# Design review: an antibody Fv against the copper chaperone CopZ

The target is the bacterial copper chaperone CopZ.

Target sequence: MESVSINVQGMSCGHCVSAVEGSVSKLSGVSSVKVDLGANLVEVTFDKEAVSLEKIKAEIEEQGYDVVA

Starting Fv, numbered sequentially along each chain: VH: QVQLVQSGAEVKKPGASVKVSCKASGYDFLKSNIHWVRQAPGQGLEWMGRIHPGNGRTKYAPRLQDRVTMTRDTSTSTVYMELSSLRSEDTAVYYCARLRQYYPDYWGQGTTVTVSS VL: DVVMTQSPLSLPVTLGQPASISCKSSQSVEDKYGTISLNWFQQRPGQSPRRLIYWASHRDSGVPDRFSGSGSGTDFTLKISRVEAEDVGVYYCMQHFQSPYTFGQGTRLEIK

All structures and outcomes here are computed predictions, and none has been tested by experiment.

## CDR-H2 and the VL aromatics

Round 1 makes VH H52->I / VL Y33->D. VH H52 hydrogen-bonds to the backbone of CopZ E62 and rests against Q63 and G64, where a helix runs into a loop. VL Y33 lies on CopZ V4, L53 and K57 and bonds to the S5 backbone. Predicted binding is much weaker, and the starting design remains the parent sequence. The variant cannot be placed reliably on the target, and the loss cannot be assigned to either mutation alone.

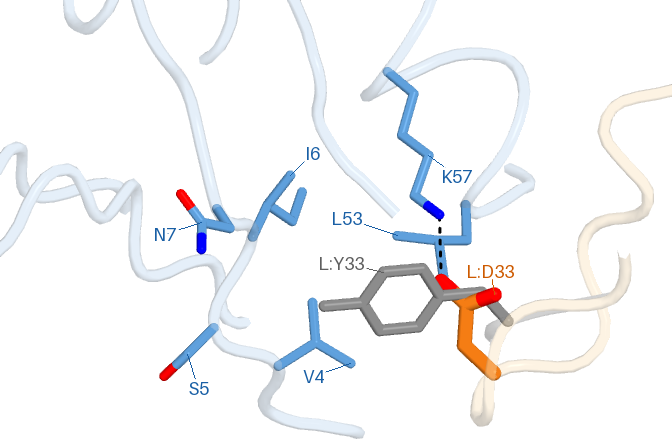
VL Y33->D beside CopZ V4, L53 and K57, with the old side chain in gray, the new one in orange and target residues in blue. Throughout, dashed lines are the polar contacts of just the one model drawn; the text goes by what most predictions agree on, which may be fewer bonds.

Round 2 tries VH H52->I / VL F97->L, replacing the same histidine along with a phenylalanine that contacts CopZ A69. By the model, this variant is far less likely to bind, and it is dropped. Again no dependable complex emerges. Suspicion falls on the shared isoleucine, whose branched side chain cannot form a hydrogen bond.

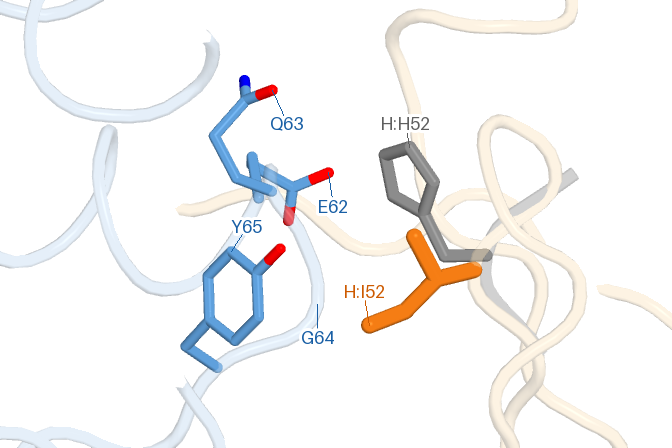
VH H52->I, overlaid on the parent's pose near CopZ E62, Q63 and G64.

Round 3 changes only the histidine at the CopZ E62 backbone, with VH H52->K. The mutation is expected to reduce affinity sharply, so the parent sequence stands. The binding geometry is uncertain, but this position clearly matters on its own. Lysine can donate a hydrogen bond, yet it is probably too long, flexible or strongly charged for this close fit against the backbone.

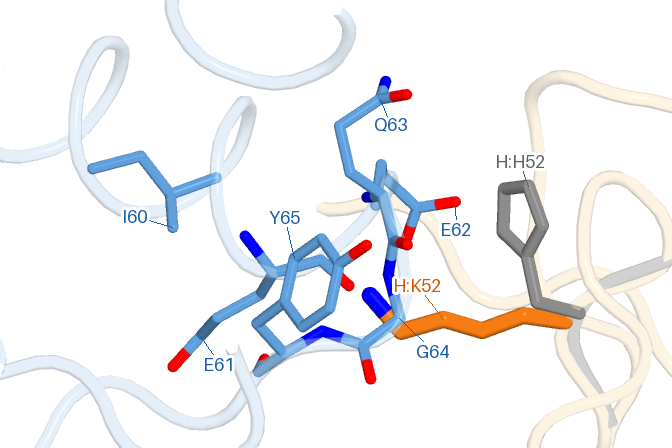
VH H52->K, overlaid on the parent's pose along CopZ I60 to Y65.

## CDR-L3, CDR-L1 and CDR-H1

Round 4 introduces VL H96->R at a CDR-L3 position with no persistent target contact. The modelled interface improves, and the variant becomes the parent sequence. The arginine makes no lasting contact either, although VL Y33 now also touches CopZ I6. The contacts do not readily explain the gain.

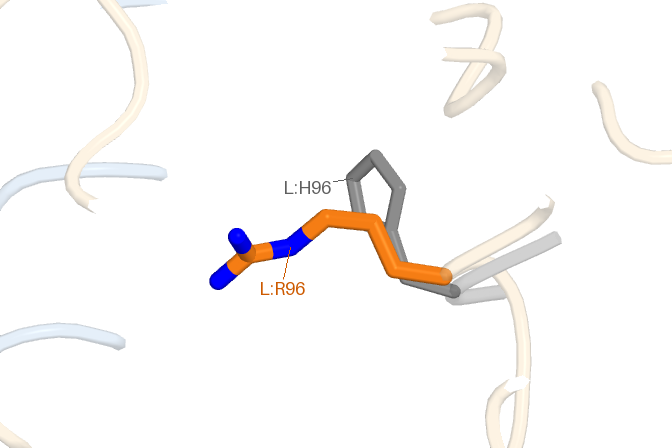
VL H96->R, with no CopZ residue near enough to be drawn.

Round 5 combines VH S32->H / VL Y33->D. The serine only grazes CopZ E62. In this parent, the tyrosine lies against CopZ I6, L53 and K57 and bonds to the N7 backbone. Predicted binding is stronger, and both mutations are carried forward.

VH H32 now presses against CopZ E62, while VL D33 keeps contact with CopZ L53 and forms a salt bridge with K57. Elsewhere, VL R96 pairs with CopZ E61, and VH R50 bonds to the backbone of CopZ G64. Fuller packing and better charge pairing may both contribute. Because VL D33 is acceptable here, the loss in round 1 more likely comes from VH I52.

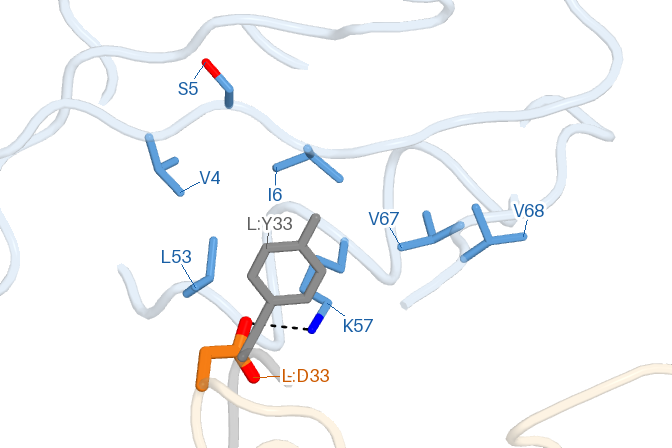
VL Y33->D among CopZ I6, L53, K57 and their neighbours.

Round 6 makes VH N33->R / VL T35->S. VH N33 hydrogen-bonds to the backbone of CopZ E61 and uses its own backbone to bond to CopZ E62. VL T35 sits against CopZ E54 and bonds to K57. The modelled interface deteriorates severely, and neither mutation is kept. There is no trustworthy arrangement to inspect. Arginine may be too large where asparagine approaches the helix so closely, and serine lacks a methyl group that may help packing.

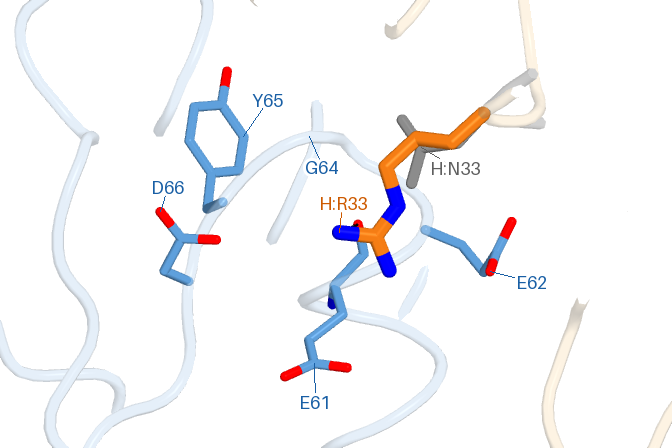
VH N33->R near CopZ E61, E62, G64 and D66.

## CDR-H3 and CDR-L3

Round 7 tests VH Y103->K / VL F97->I. The tyrosine has only a glancing contact with CopZ K55, and the phenylalanine rests on CopZ A69. Together the mutations are expected to enhance affinity, and they enter the parent sequence.

VL I97 preserves the contact with CopZ A69, while VH K103 has no regular partner. Its neighbour VH Y102 gains packing against CopZ A58 and a hydrogen bond to E59. The benefit may therefore be indirect, through a better seating of CDR-H3 on the helix, though neither mutation can be credited separately.

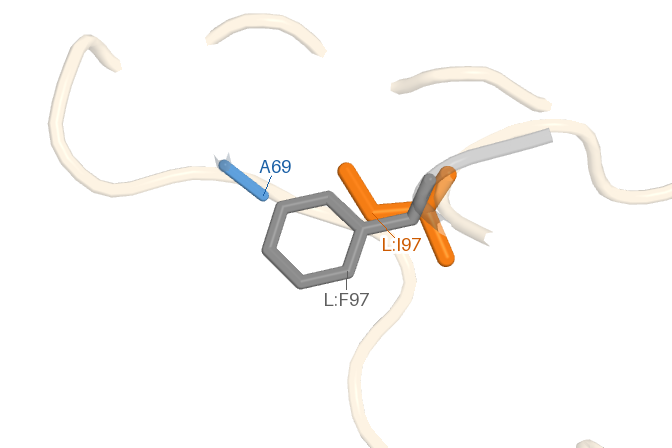
VL F97->I next to CopZ A69.

Round 8 applies VL R96->H, removing the arginine that now pairs with CopZ E61. Predicted binding is essentially unchanged, and the parent sequence keeps arginine. The histidine loses the salt bridge and finds no stable contact in its place. That bridge appears dispensable here, and the contrast with round 4 suggests that the value of this position depends on the surrounding sequence.

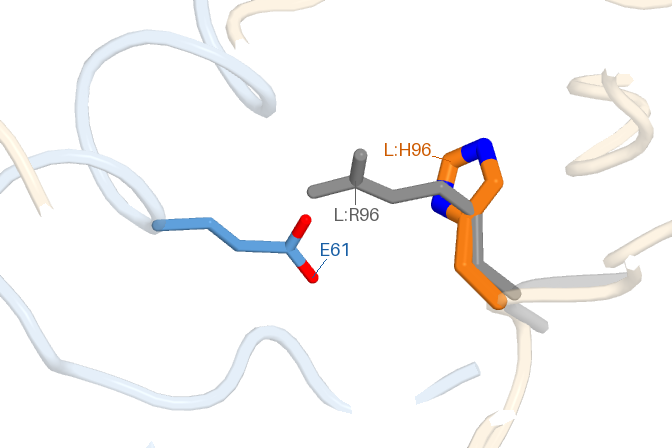
VL R96->H beside CopZ E61.

## The VH contacts around CopZ E62 and D66

Round 9 makes VH H32->S / VH N33->S. The histidine both packs against and hydrogen-bonds to CopZ E62, while the asparagine bonds to CopZ E61 and E62. The model rates the variant much less likely to bind, and it is set aside. Both serines merely brush the target, and a new salt bridge from VH K103 to CopZ E59 does not compensate. Serine is probably too short to maintain this loop's hold on the end of the helix.

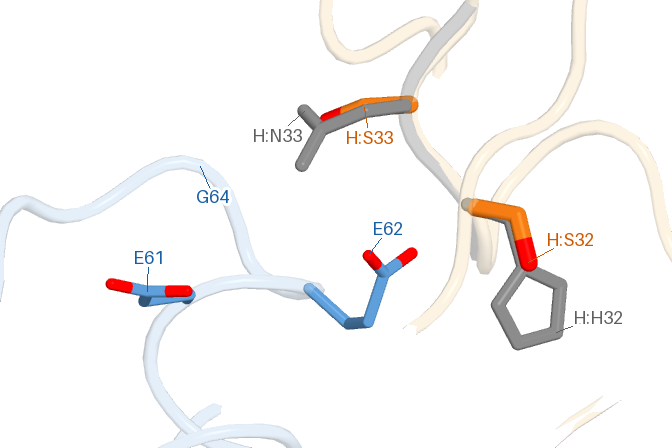
VH H32->S / VH N33->S facing CopZ E61, E62 and G64.

Round 10 brings in VH R50->W / VL K32->L. The arginine forms a salt bridge with CopZ D66, whereas the lysine scarcely reaches CopZ A69. Predicted binding is far weaker, leaving the parent sequence as it is. No reliable binding mode is found. The tryptophan is the likelier cause, since it puts a bulky neutral ring opposite an acidic residue, but it is not tested alone.

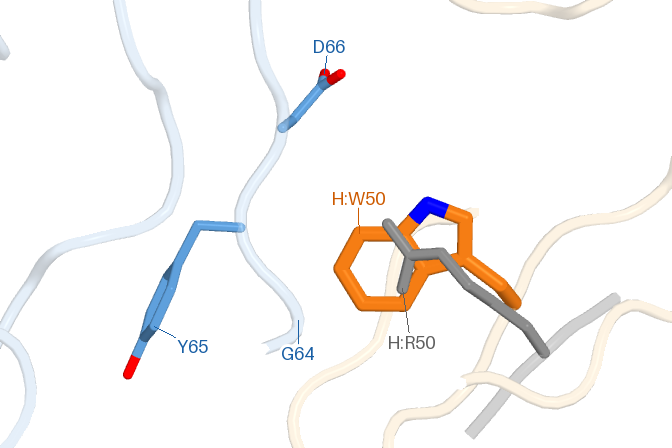
VH R50->W near CopZ G64, Y65 and D66.

## The VL contacts along the helix and at CopZ A69

Round 11 pairs VL D33->E / VL W55->L. The aspartate contacts CopZ L53 and bridges to K57, and the tryptophan lies across CopZ E54 and K55. A large reduction in affinity is expected, so the pair is not adopted.

VL E33 reproduces the aspartate's contacts, but VL L55 only skims CopZ E54. VH Y102 shifts its hydrogen bond from CopZ E59 to E54, VH K59 loses its bridge to CopZ D66, and VL D31 leaves CopZ A69. This pattern suggests that the broad tryptophan ring helps position the whole Fv, although the longer glutamate could also contribute.

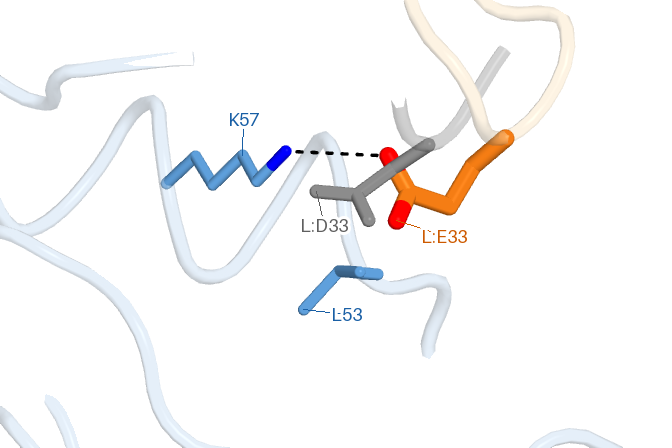
VL D33->E beside CopZ L53 and K57.

Round 12 tries VL A56->L / VL I97->L. The alanine has no consistent target contact, and the isoleucine rests on CopZ A69. The modelled interface is about as good as before, and the parent sequence is retained. VL L56 also has no steady partner, and VL L97 makes only slight contact with CopZ A69, which VL K32 now packs against. VH Q101 bonds to CopZ E61 and VH Y102 leans on CopZ E59, while VL T35 loses its bond to CopZ K57. These small shifts may cancel out.

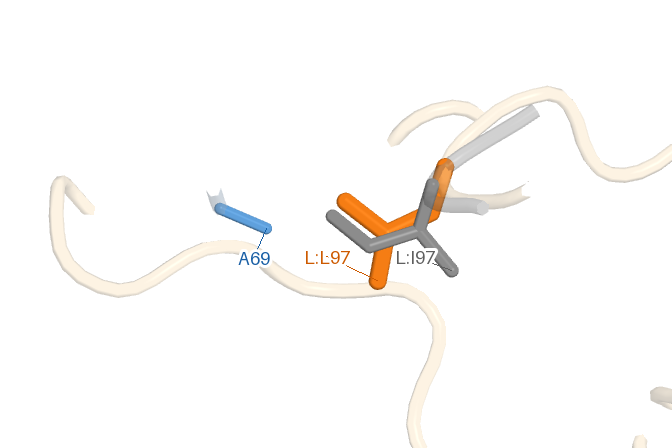
VL I97->L next to CopZ A69.

## CDR-H2 and the loop beyond the helix

Round 13 makes VH H52->Q at the histidine that bonds to the CopZ E62 backbone and contacts Q63 and G64. The variant is about equally likely to bind, by the model, and histidine stays in the parent sequence. Glutamine makes the same contacts. VH Q101 gains a bond to CopZ E61, and VH R100 stops packing against CopZ E62. Unlike isoleucine or lysine, glutamine offers a donor at roughly histidine's reach, which probably explains its tolerance.

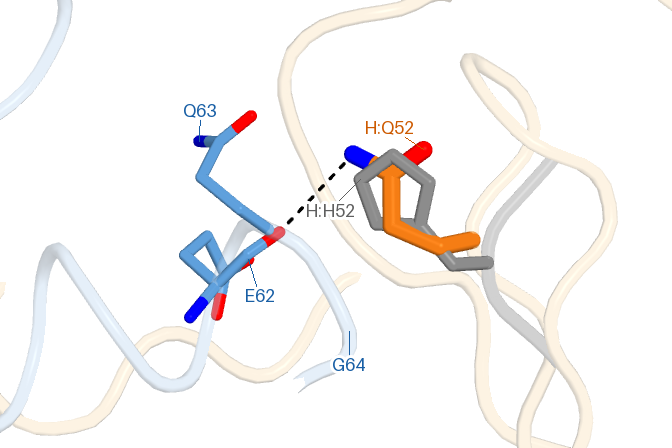
VH H52->Q against CopZ E62, Q63 and G64.

Round 14 uses VH R50->K to replace the arginine paired with CopZ D66. Predicted affinity holds level, and the parent sequence is unchanged. The lysine bridges to CopZ E61 instead. VH N55 gains a bond to CopZ Y65, VH Q101 bonds to CopZ E61, and VH Y102 packs against CopZ E59. Read alongside round 10, this suggests that a positive charge here matters more than which acidic residue it meets.

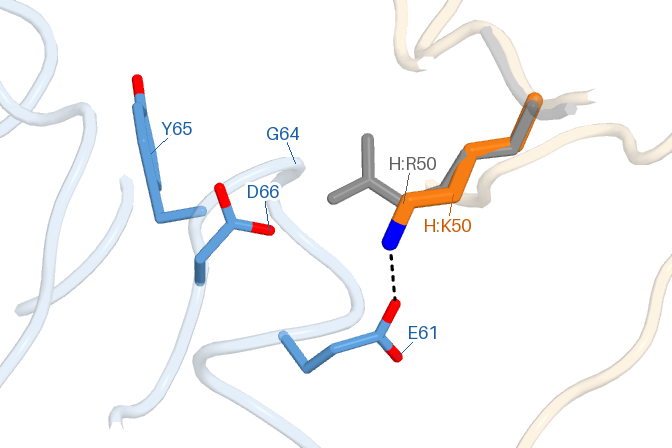
VH R50->K with CopZ E61, Y65 and D66.

Round 15 combines VH H52->I / VH N55->D. The histidine and asparagine bond to the backbones of CopZ E62 and Q63, respectively. Predicted binding weakens greatly, and the mutations are discarded. The model cannot settle on a complex. Neither new side chain would normally donate a hydrogen bond to a backbone carbonyl, and aspartate adds negative charge near an acidic surface. Since every variant with VH I52 fares poorly, the aspartate's own effect is unknown.

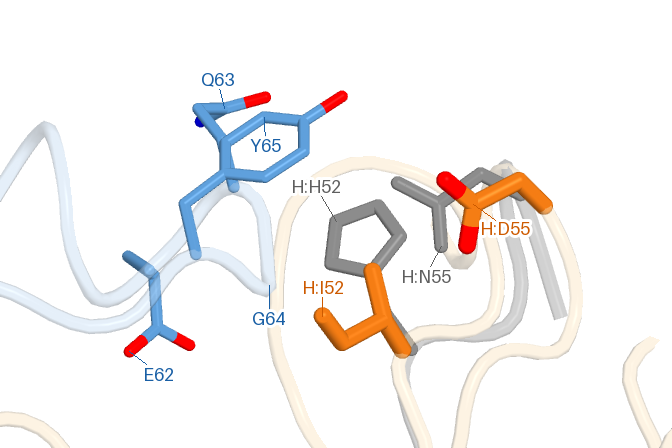
VH H52->I / VH N55->D, overlaid on the parent's pose near CopZ E62 to Y65.

## The whole interface

The best design overall is the parent sequence from round 7, with much stronger predicted binding than the start. It carries VH S32->H / VH Y103->K / VL Y33->D / VL H96->R / VL F97->I.

Final Fv: VH: QVQLVQSGAEVKKPGASVKVSCKASGYDFLKHNIHWVRQAPGQGLEWMGRIHPGNGRTKYAPRLQDRVTMTRDTSTSTVYMELSSLRSEDTAVYYCARLRQYKPDYWGQGTTVTVSS VL: DVVMTQSPLSLPVTLGQPASISCKSSQSVEDKDGTISLNWFQQRPGQSPRRLIYWASHRDSGVPDRFSGSGSGTDFTLKISRVEAEDVGVYYCMQRIQSPYTFGQGTRLEIK

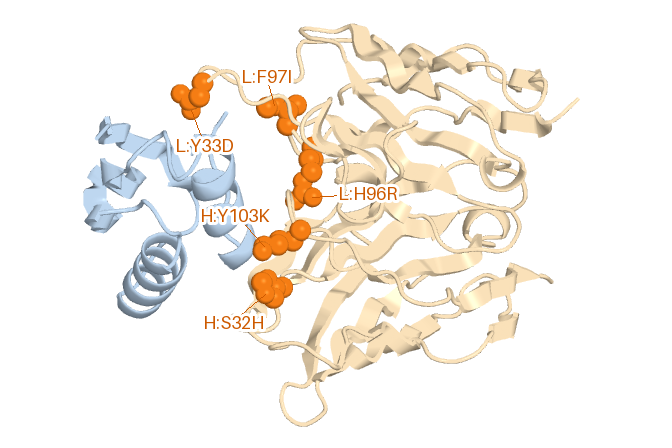
The final complex, with CopZ in pale blue, the Fv in pale orange and side chains that differ from the start as orange spheres.

The predictions favor precisely sized hydrogen-bond donors against the backbone of CopZ E61 to G64. That means asparagine at VH 33 and histidine or glutamine at VH 52, supported by VH H32, N55 and R57. They also favor complementary charge: arginine or lysine at VH 50, VH K59 facing CopZ D66, VH R100 facing CopZ E59, and aspartates at VL 31 and 33 around CopZ K57. The aromatic rings of VL W55 and VH Y102 cover the target helix from E54 to E59.

There is more freedom at VL 96, which takes arginine or histidine in the final background, and at VL 97, where isoleucine or leucine serves. The predictions argue against isoleucine or lysine at VH 52. On the less direct evidence of paired mutations, they also disfavor arginine or serine at VH 33, tryptophan at VH 50 and leucine at VL 55.